A binder for this site on a bacterial carrier domain-containing protein faced a problem of mixed chemistry. The largely helical surface set methionine, leucine, isoleucine and valine beside charged and amide side chains. Burying nonpolar groups is generally favorable, whereas polar groups taken out of water need new partners.

Target sequence: MNKHLVSVLADVFGVRGDQIAIDLTKENLGSWDSLKQMDLVVSLEREFNILLDIQDIVKMNSVKNIIEVLNGKGVELGV

Starting antibody Fv: VH: QVQLVQSGAEVKKPGASVKVSCKASGYNFTPIDINWMRQAPGQGLEWMGWILIVLDFRKYADKFQGRVTFTLDTSISTAYMELSRLRSDDTAVYYCARIVYDPEFKDYWGQGTLVTVSS VL: DVVMTQSPLSLPVTLGQPASISCRSSQSLLDEKVKILFHWYLQKPGQSPQLLIYKVSNRASGVPDRFSGSGSGTDFTLKISRVEAEDVGVYYCMQYSRLFTTFGQGTKLEIK

Here is the predicted structure of the unmutated complex.
């Protein structure tokens, strides 16, 4: 997984980078509340120089979906 | 076309509360993010906070923290702002607005609601 | 907190002449990555505010090309190349983030 993305997510959620996996979800990470969601949005916009709309924000309820949103914004995350 | 229609003017005594409604209408209206502003007579615009209902997220400006509450009734597409412990310097026109962050979306402001606080 | 400071606060202008309004933020809006969340609004007499310029320099739909915005960092400028009667009102600069919003004090443009 992209090291820059892992670092951003780990910082937002207050976890170690090795805890960031593609199957991590809002449902299975109890600290992922609405405040963390807005911190996520601000952090991704700043770190990747993108703008997220309401549909993007709502979709980002898992690491898998975050990657999909970033890909849709033209962010190169690598393989 | 999207419209934000606010409730009518109110006259209140100091110490009371006021609840201003903001009804959103129009096809293609997307899930709700509503900002609240006010404008005292002869003064500038002041942001009070916002609500993003799909996340159950509310942010109140520090000045209003503890006195203002934002709620939403999604069944009638209506946002509410309630301001408690009113005092004379709360006399203002109160606006709801959907402020564009993405340039593809158009800004929408309600018509304003005059709240007068006097004894 | 970010404070937005406008200059001038009162701007009498002769019809057909240029006008210029400055806005300064107390903190840099220079995050080049986010660039940004600086907008101009016009409140015409008796009306709600309306978006005029978004993201420093982009005109909102229906805004005439005599309006232009520029700036970066702490210093932002709105220019009107030729003032028309319909331009009368109060102009606000605004910082908008997902965390909070701040308006300038307003600049009242009047025809003299």
């Amino acid at each position: 997984m992209n090291k820059h993305l892992v670092s951003v997510l780990a910082d937002v959620f207050g976890v170690r980078g090795d805890q960031i996996a593609i199957d991590l979800t809002k449902e299975n990470l109890g600290s992922w509340d609405s405040l963390k969601q807005m911190d996520l949005v601000v952090s991704l916009e700043r770190e990747f120089n993108i703008l997220l709309d309401i549909q993007d924000i709502v979709k980002m309820n898992s690491v898998k979906n975050i990657i999909e949103v970033l890909n849709g914004k033209g962010v190169e995350l690598g393989v | 076309q999207v419209q934000l229609v606010q409730s009518g003017a109110e006259v209140k005594k100091p110490g009371a509360s006021v609840k201003v409604s903001c009804k959103a209408s129009g096809y293609n209206f997307t899930p709700i993010d509503i900002n609240w502003m006010r404008q005292a007579p002869g003064q500038g615009l002041e942001w009070m906070g916002w609500i993003l209902i799909v996340l159950d997220f509310r942010k109140y400006a520090d000045k209003f923290q503890g006195r203002v509450t934002f709620t939403l009734d999604t069944s009638i597409s209506t946002a509410y702002m309630e301001l408690s412990r009113l005092r004379s310097d709360d006399t203002a026109v109160y606006y709801c607005a959907r402020i564009v962050y993405d340039p593809e979306f158009k800004d929408y402001w309600g018509q304003g609601t005059l709240v007068t606080v006097s004894s | 907190d970010v404070v937005m400071t406008q200059s001038p606060l009162s701007l009498p202008v002769t019809l057909g002449q240029p006008a210029s309004i400055s806005c300064r933020s107390s903190q840099s809006l220079l995050d080049e990555k986010v660039k940004i969340l600086f907008h101009w609004y016009l409140q015409k007499p008796g009306q709600s505010p309306q978006l005029l310029i978004y993201k420093v320099s982009n005109r909102a739909s229906g805004v005439p090309d005599r309006f232009s915005g520029s700036g970066s960092g702490t210093d932002f400028t709105l220019k009107i190349s030729r003032v028309e009667a319909e331009d009368v009102g109060v102009y606000y600069c605004m910082q908008y983030s997902r965390l909070f919003t701040t308006f300038g004090q307003g600049t009242k443009l009047e025809i003299k």

All structures and binding effects described here were predicted by computation, and none was measured. Numbering runs sequentially along each chain, without an antibody numbering scheme. Binder residues are marked VH or VL, and unmarked residues belong to the target. Each mutant was made from, and compared with, the best design so far, called the current lead.

## VL lysine 33 to glycine

In the starting design, VL Lys33 of CDR-L1 formed a salt bridge with Glu47. Once glycine was in the sequence, predicted affinity was lower. The complex could not be modelled reliably, so the lost charge pair and a looser backbone were only possible causes.

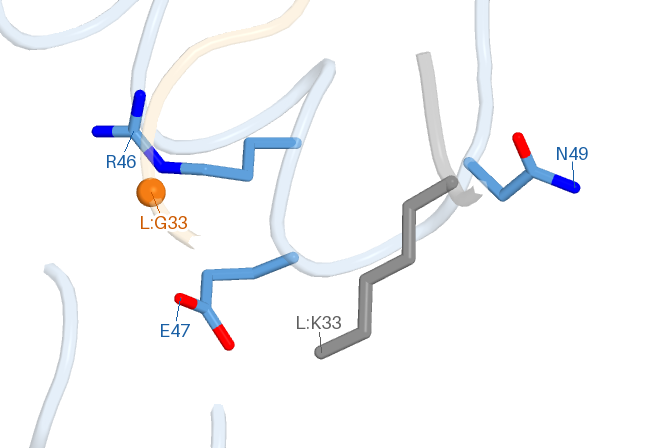
VL lysine 33 to glycine is laid onto the earlier pose near Arg46, Glu47 and Asn49, with the old side chain gray, the new residue orange and target residues blue. In every panel, a dashed line is a polar contact in that particular model; the description keeps to bonds found in a majority of the models.

## VH isoleucine 32 to serine

VH Ile32, in CDR-H1, had no consistent contact with the target. With serine in place, the binder was predicted to outbind the current lead, and the mutation was carried forward. Serine only grazed Ile54, but VL Val34 now rested against Val42 and VL Lys35 hydrogen-bonded to Asn49. Removing bulk may have let the whole Fv settle differently.

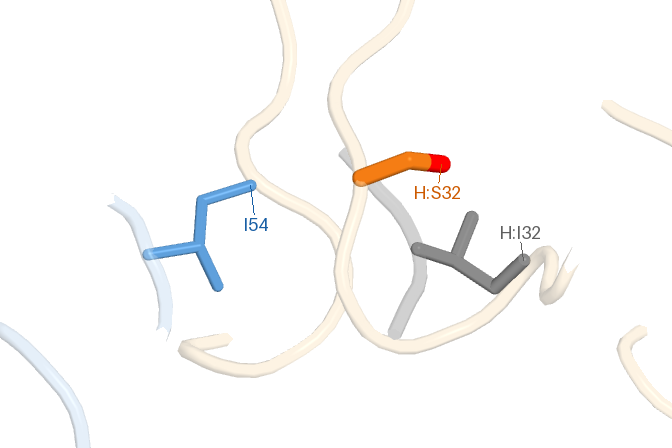
VH serine 32 replaces isoleucine near Ile54.

## VH leucine 55 to valine

VH Leu55, in CDR-H2, lay against Gln37 and Ile57. Introduced into the current lead, valine produced a loss in computed binding. It merely brushed Ser34, Gln37 and Ile57, suggesting that a side chain one carbon shorter lacked the necessary reach.

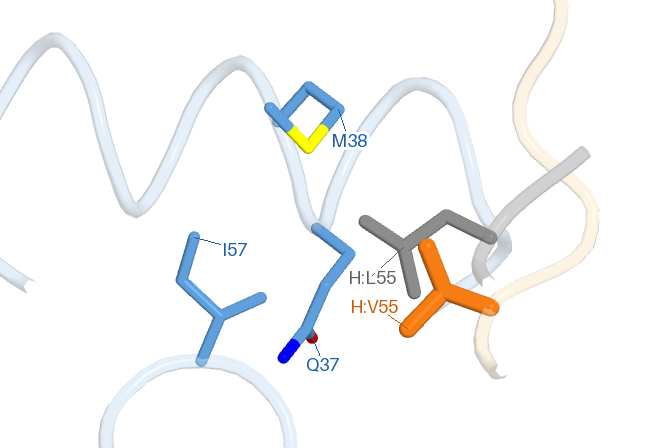
VH valine 55 replaces leucine near Gln37, Met38 and Ile57.

## VH valine 54 to leucine, VL arginine 98 to tyrosine

VH Val54 of CDR-H2 touched Val58. VL Arg98 of CDR-L3 lay across Met38 and Val42, formed a salt bridge with Glu45 and hydrogen-bonded to the Leu52 backbone. When the binder carried both mutations, its predicted affinity fell sharply, and no dependable binding geometry emerged. Tyrosine could not have kept the salt bridge, although leucine may have shared the blame.

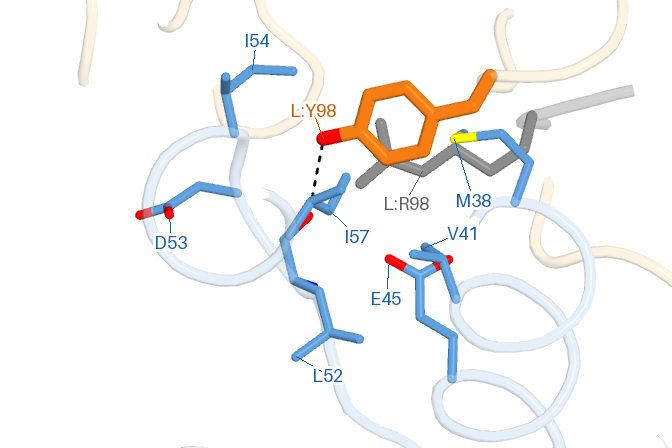
VL tyrosine 98 replaces arginine near Met38, Val41, Glu45 and Leu52.

## VH leucine 52 to valine

VH Leu52, in CDR-H2, spanned Met38 and Ile54. The binder with valine was expected to bind far less avidly than the current lead. Both contacts became marginal, and new packing of VH Leu55 against Met38 did not compensate. The shorter side chain probably left a gap in the nonpolar interface.

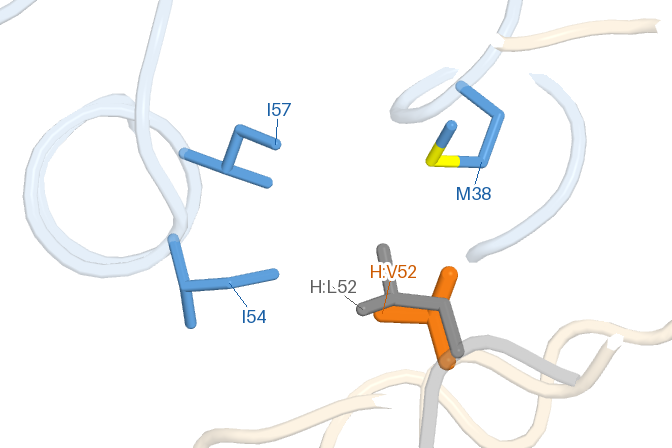
VH valine 52 replaces leucine near Met38, Ile54 and Ile57.

## VH phenylalanine 57 to serine

The ring of VH Phe57, in CDR-H2, covered Leu35 and Met38. Once serine took its place, predicted affinity was much lower. The binder could not be placed with confidence, but a small hydroxyl side chain would presumably have left this greasy patch uncovered.

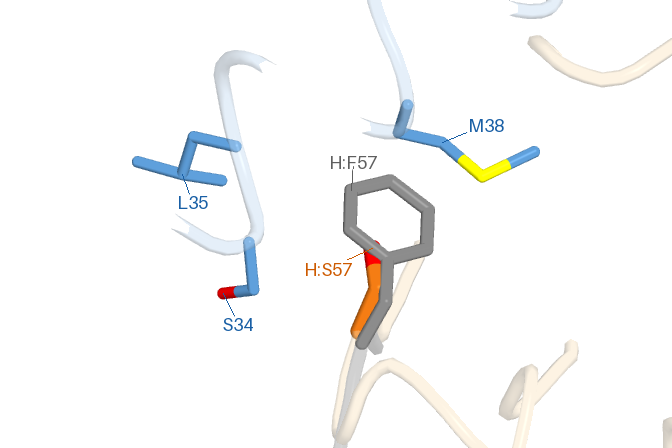
VH phenylalanine 57 to serine is laid onto the earlier pose near Ser34, Leu35 and Met38.

## VL leucine 37 to tyrosine

VL Leu37, in CDR-L1, rested on Leu51. With tyrosine in place, the modelled binder underperformed the current lead. Tyrosine still met Leu51, so the contacts did not explain the loss. Its larger, stiffer side chain may have fitted less comfortably.

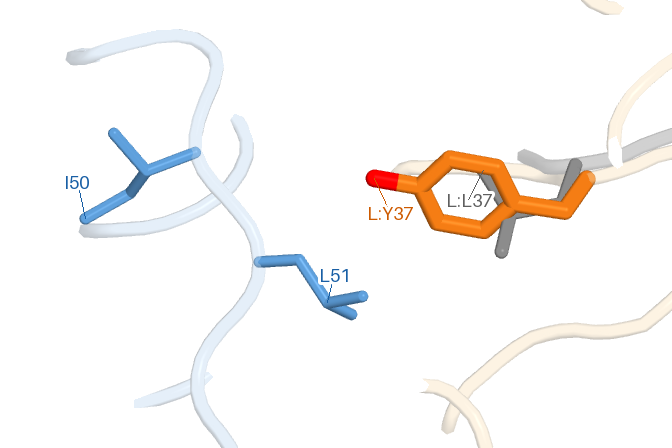
VL tyrosine 37 replaces leucine beside Ile50 and Leu51.

## VH leucine 55 to histidine

VH Leu55 offered an aliphatic surface to Gln37 and Ile57. Placed in the current lead, histidine produced a large loss in predicted binding and left the geometry of the complex uncertain. Taken with the valine mutant, this suggested that the position needed both the length and the nonpolar character of leucine.

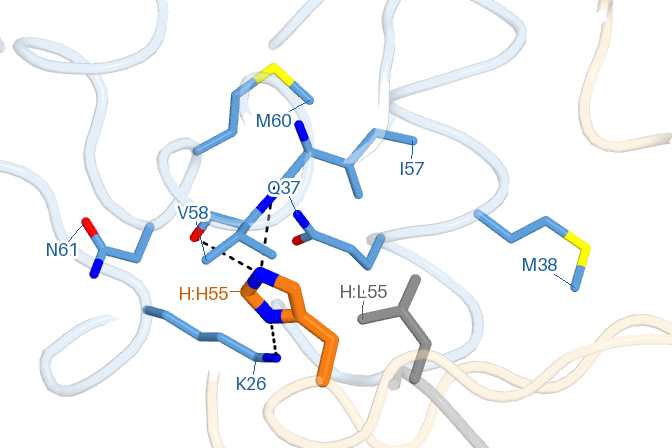
VH histidine 55 replaces leucine near Gln37, Met38, Ile57 and Val58.

## VL leucine 99 to phenylalanine

VL Leu99, in CDR-L3, sat against Val42. When the binder carried phenylalanine there, its computed affinity fell. The ring kept Val42 and also reached Met38, so lost contact was not the explanation. It may have crowded a methionine that other binder side chains already surrounded.

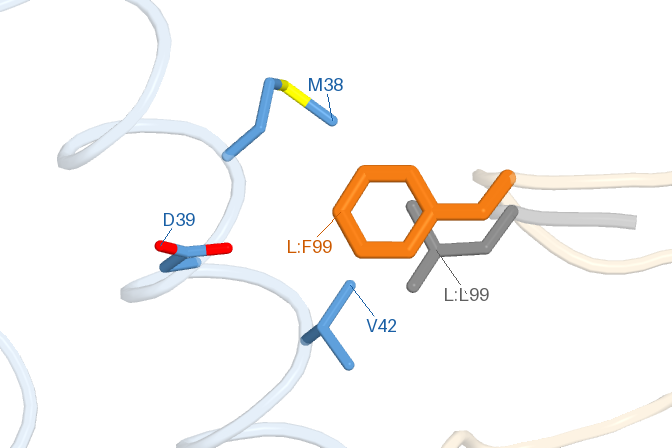
VL phenylalanine 99 replaces leucine near Met38, Asp39 and Val42.

## VH leucine 52 to aspartate, VL valine 34 to alanine

VH Leu52 contacted Met38 and Ile54, while VL Val34 of CDR-L1 contacted Val42. The double mutant was expected to bind far less avidly than the current lead, and it gave no trustworthy model. Burying a carboxylate among nonpolar residues would be costly, and alanine offered less packing surface, but the two effects were not separated.

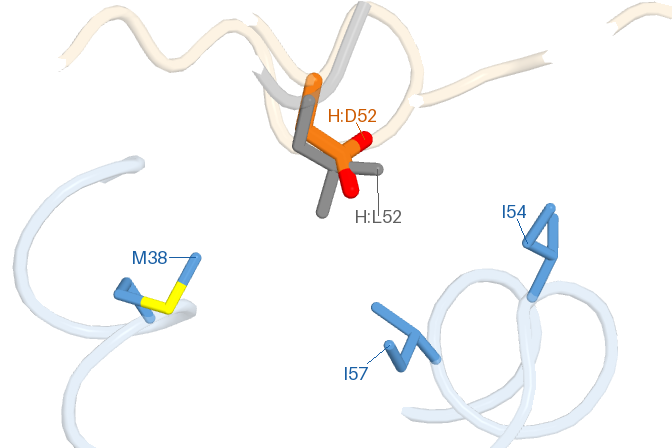
VH aspartate 52 replaces leucine near Met38, Ile54 and Ile57.

## VH aspartate 33 to tyrosine, VL lysine 35 to arginine

VH Asp33, in CDR-H1, only skimmed Ile54. VL Lys35, in CDR-L1, lay along Glu45, Ile50 and Leu51 and hydrogen-bonded to Asn49. Once both mutations were in the sequence, predicted affinity was lower.

Tyrosine packed against Ile54. Arginine lay against Glu45, Asn49 and Ile50, gave up Leu51 and moved its hydrogen bond to the Ile50 backbone. That rearrangement may have been unfavorable, though neither mutation was tried alone.

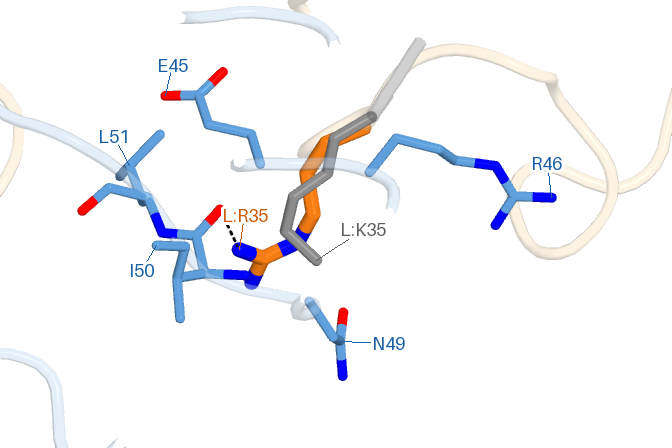
VL arginine 35 replaces lysine near Glu45, Asn49, Ile50 and Leu51.

## VL lysine 33 to alanine

In the current lead, VL Lys33 made a backbone hydrogen bond to Arg46. With alanine in place, the binder was predicted to fall short of that design. Only faint contact with Val42 and Arg46 remained. Since alanine and glycine both retain the backbone groups, the lysine side chain may have helped through its charge or by positioning the loop.

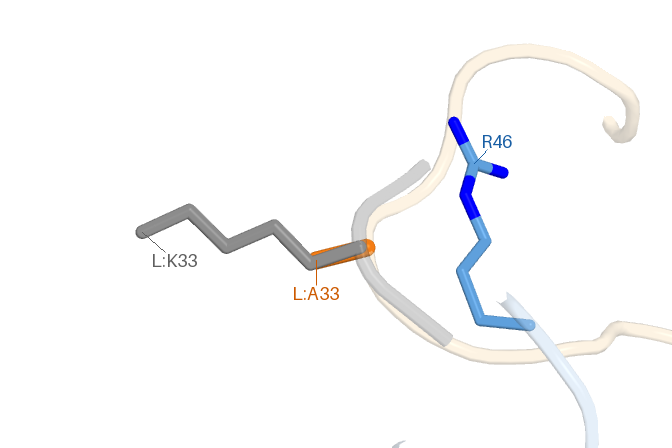
VL alanine 33 replaces lysine beside Arg46.

## VH phenylalanine 105 to isoleucine

VH Phe105, in CDR-H3, made no lasting contact with the target. Introduced into the current lead, isoleucine produced little net change in computed binding and was not retained. It did not engage the target either, which probably explained the tolerance.

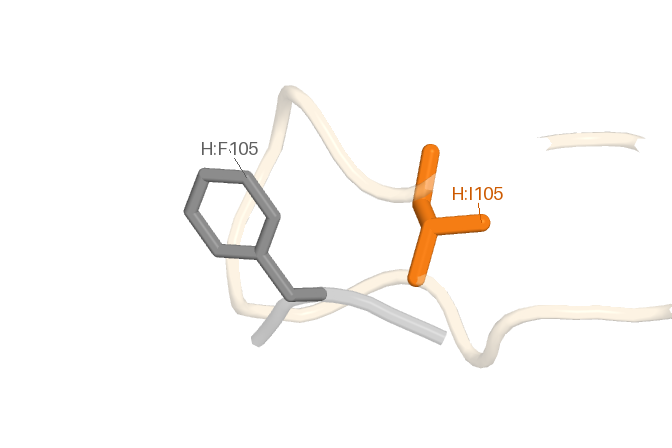
VH phenylalanine 105 to isoleucine is shown with the old binder laid onto the new pose and no target residue close enough to draw.

## VH valine 54 to proline, VL glutamate 32 to isoleucine

VH Val54 touched Val58, and VL Glu32 of CDR-L1 made a backbone hydrogen bond to Arg46. When the binder carried both mutations, its predicted affinity rose, and the pair was carried forward.

Proline met Ile54 as well as Val58, while isoleucine preserved the backbone bond. The proline ring may have stiffened CDR-H2 while broadening its nonpolar contact, but the gain could not be assigned to either mutation.

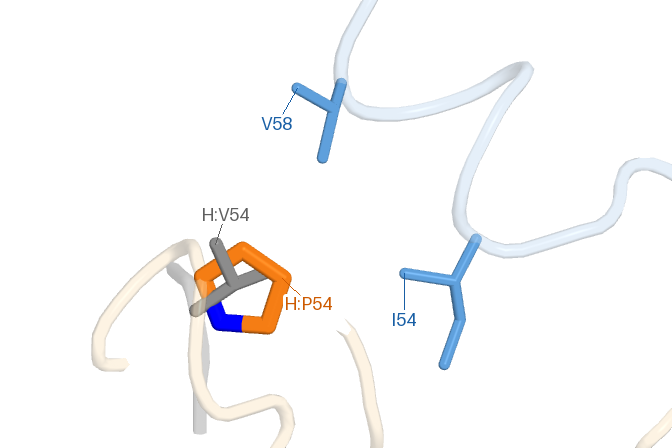
VH proline 54 replaces valine beside Ile54 and Val58.

## VH aspartate 102 to glycine

VH Asp102, in CDR-H3, leaned on Leu51. The binder with glycine was expected to bind about as avidly as the current lead, and aspartate stayed. The Leu51 contact disappeared, as did that between VH Pro54 and Ile54, which suggested that neither contributed much.

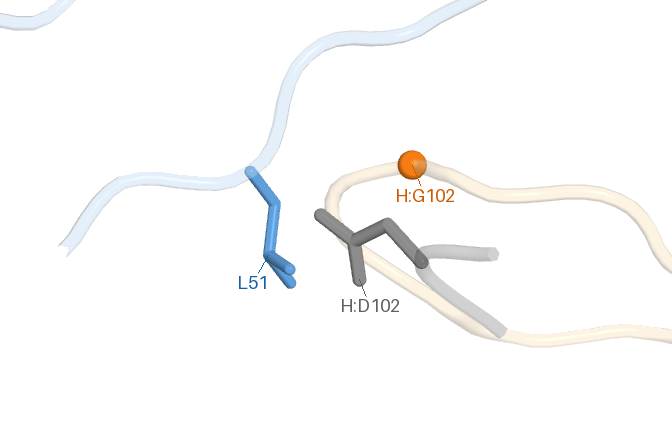
VH glycine 102 replaces aspartate near Leu51.

## VH proline 31 to leucine

VH Pro31, in CDR-H1, scarcely reached Ile54. Once leucine was in the sequence, predicted affinity was higher, and this mutant became the current lead. Leucine packed against Ile54, probably burying more of that nonpolar side chain. Across the interface, backbone hydrogen bonding to Arg46 shifted from VL Leu30 and VL Ile32 to VL Lys33.

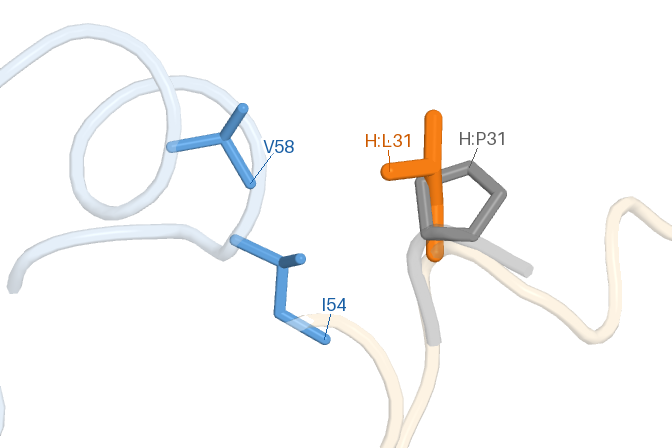
VH leucine 31 replaces proline near Ile54 and Val58.

## VH phenylalanine 57 to arginine

VH Phe57 still covered Leu35 and Met38. With arginine in place, the modelled binder fell far behind the current lead and had no well-defined position on the target. Both small serine and long arginine had fared badly, implying that this patch called for a nonpolar face and that size alone would not do.

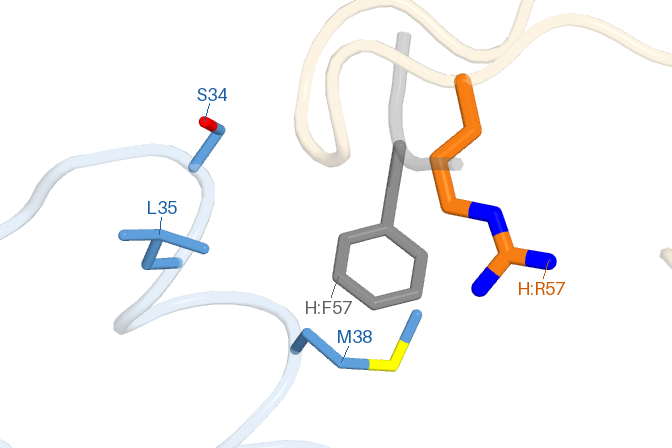
VH arginine 57 replaces phenylalanine near Ser34, Leu35 and Met38.

## VH proline 54 to glycine, VL arginine 98 to tryptophan

VH Pro54 rested on Val58. VL Arg98 lay over Met38, Val41 and Val42 while holding Glu45 and the Leu52 backbone. Introduced together into the current lead, the mutations produced a loss in predicted binding.

Glycine lost touch with the target. Tryptophan packed against Met38, Val41, Glu45, Ile54 and Ile57 and hydrogen-bonded to Glu45, but the salt bridge and the bond to Leu52 were gone. Elsewhere, VH Leu31 reached Val58, VH Phe57 reached Ser34 and VH Tyr101 reached Asp53. The added packing apparently could not offset the loss of arginine's polar bonds, of proline's contact and rigidity, or of both.

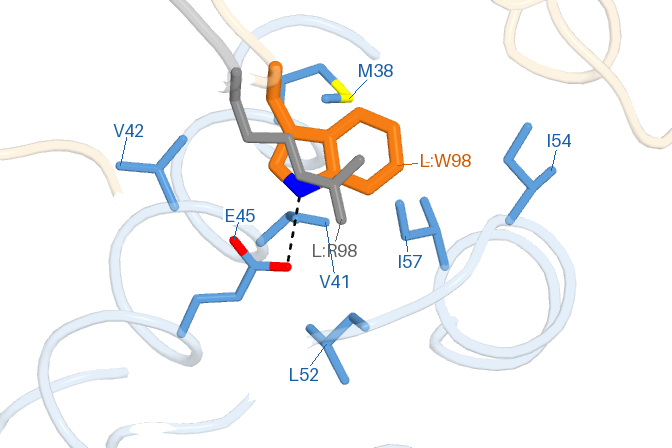
VL tryptophan 98 replaces arginine near Met38, Val41, Glu45, Leu52 and Ile54.

## The resulting design

The best design overall combined VH proline 31 to leucine, VH isoleucine 32 to serine, VH valine 54 to proline and VL glutamate 32 to isoleucine. Its predicted binding was far better than that of the start, and its interface was modelled with moderate confidence.

Final sequence: VH: QVQLVQSGAEVKKPGASVKVSCKASGYNFTLSDINWMRQAPGQGLEWMGWILIPLDFRKYADKFQGRVTFTLDTSISTAYMELSRLRSDDTAVYYCARIVYDPEFKDYWGQGTLVTVSS VL: DVVMTQSPLSLPVTLGQPASISCRSSQSLLDIKVKILFHWYLQKPGQSPQLLIYKVSNRASGVPDRFSGSGSGTDFTLKISRVEAEDVGVYYCMQYSRLFTTFGQGTKLEIK

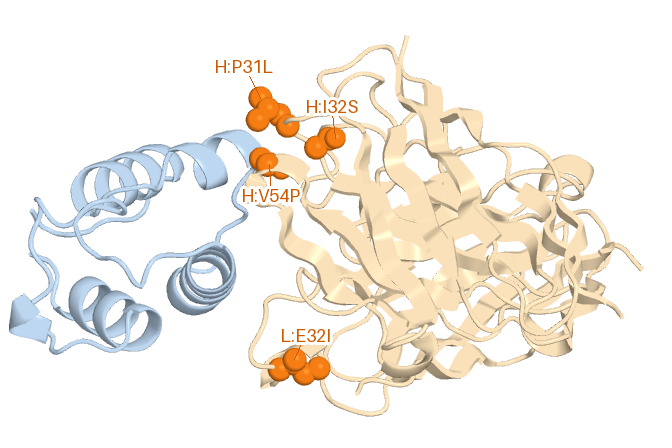
The whole final complex is shown with the target pale blue, the binder pale orange and the side chains that differ from the start as orange spheres.

The predictions favored a closely fitted nonpolar surface over the target's helices, much of it from CDR-H2. VH Trp50, VH Leu52 and VH Phe57 gathered around Met38, VH Leu55 met Ile57, and VH Pro54 met Val58. In CDR-H1, they favored leucine at VH 31 to cover Ile54, with a small serine beside it. VL Val34 and VL Leu99 covered Val42, while VL Leu37 and VH Tyr101 covered Leu51.

For the polar groups, the favored partners were long and basic: VL Arg98 for Glu45 and the Leu52 backbone, VL Lys35 for Asn49, and VL Lys33, whose backbone met Arg46. The evidence for the first two came only from double mutants.

The predictions argued against polar or charged residues at VH 55 and VH 57, and probably at VH 52. They also disfavored shortening the leucines at VH 52 and VH 55, or exchanging those at VL 37 and VL 99 for aromatic rings. At all four of these positions, the size and shape of leucine appeared to suit the target better than any alternative tried.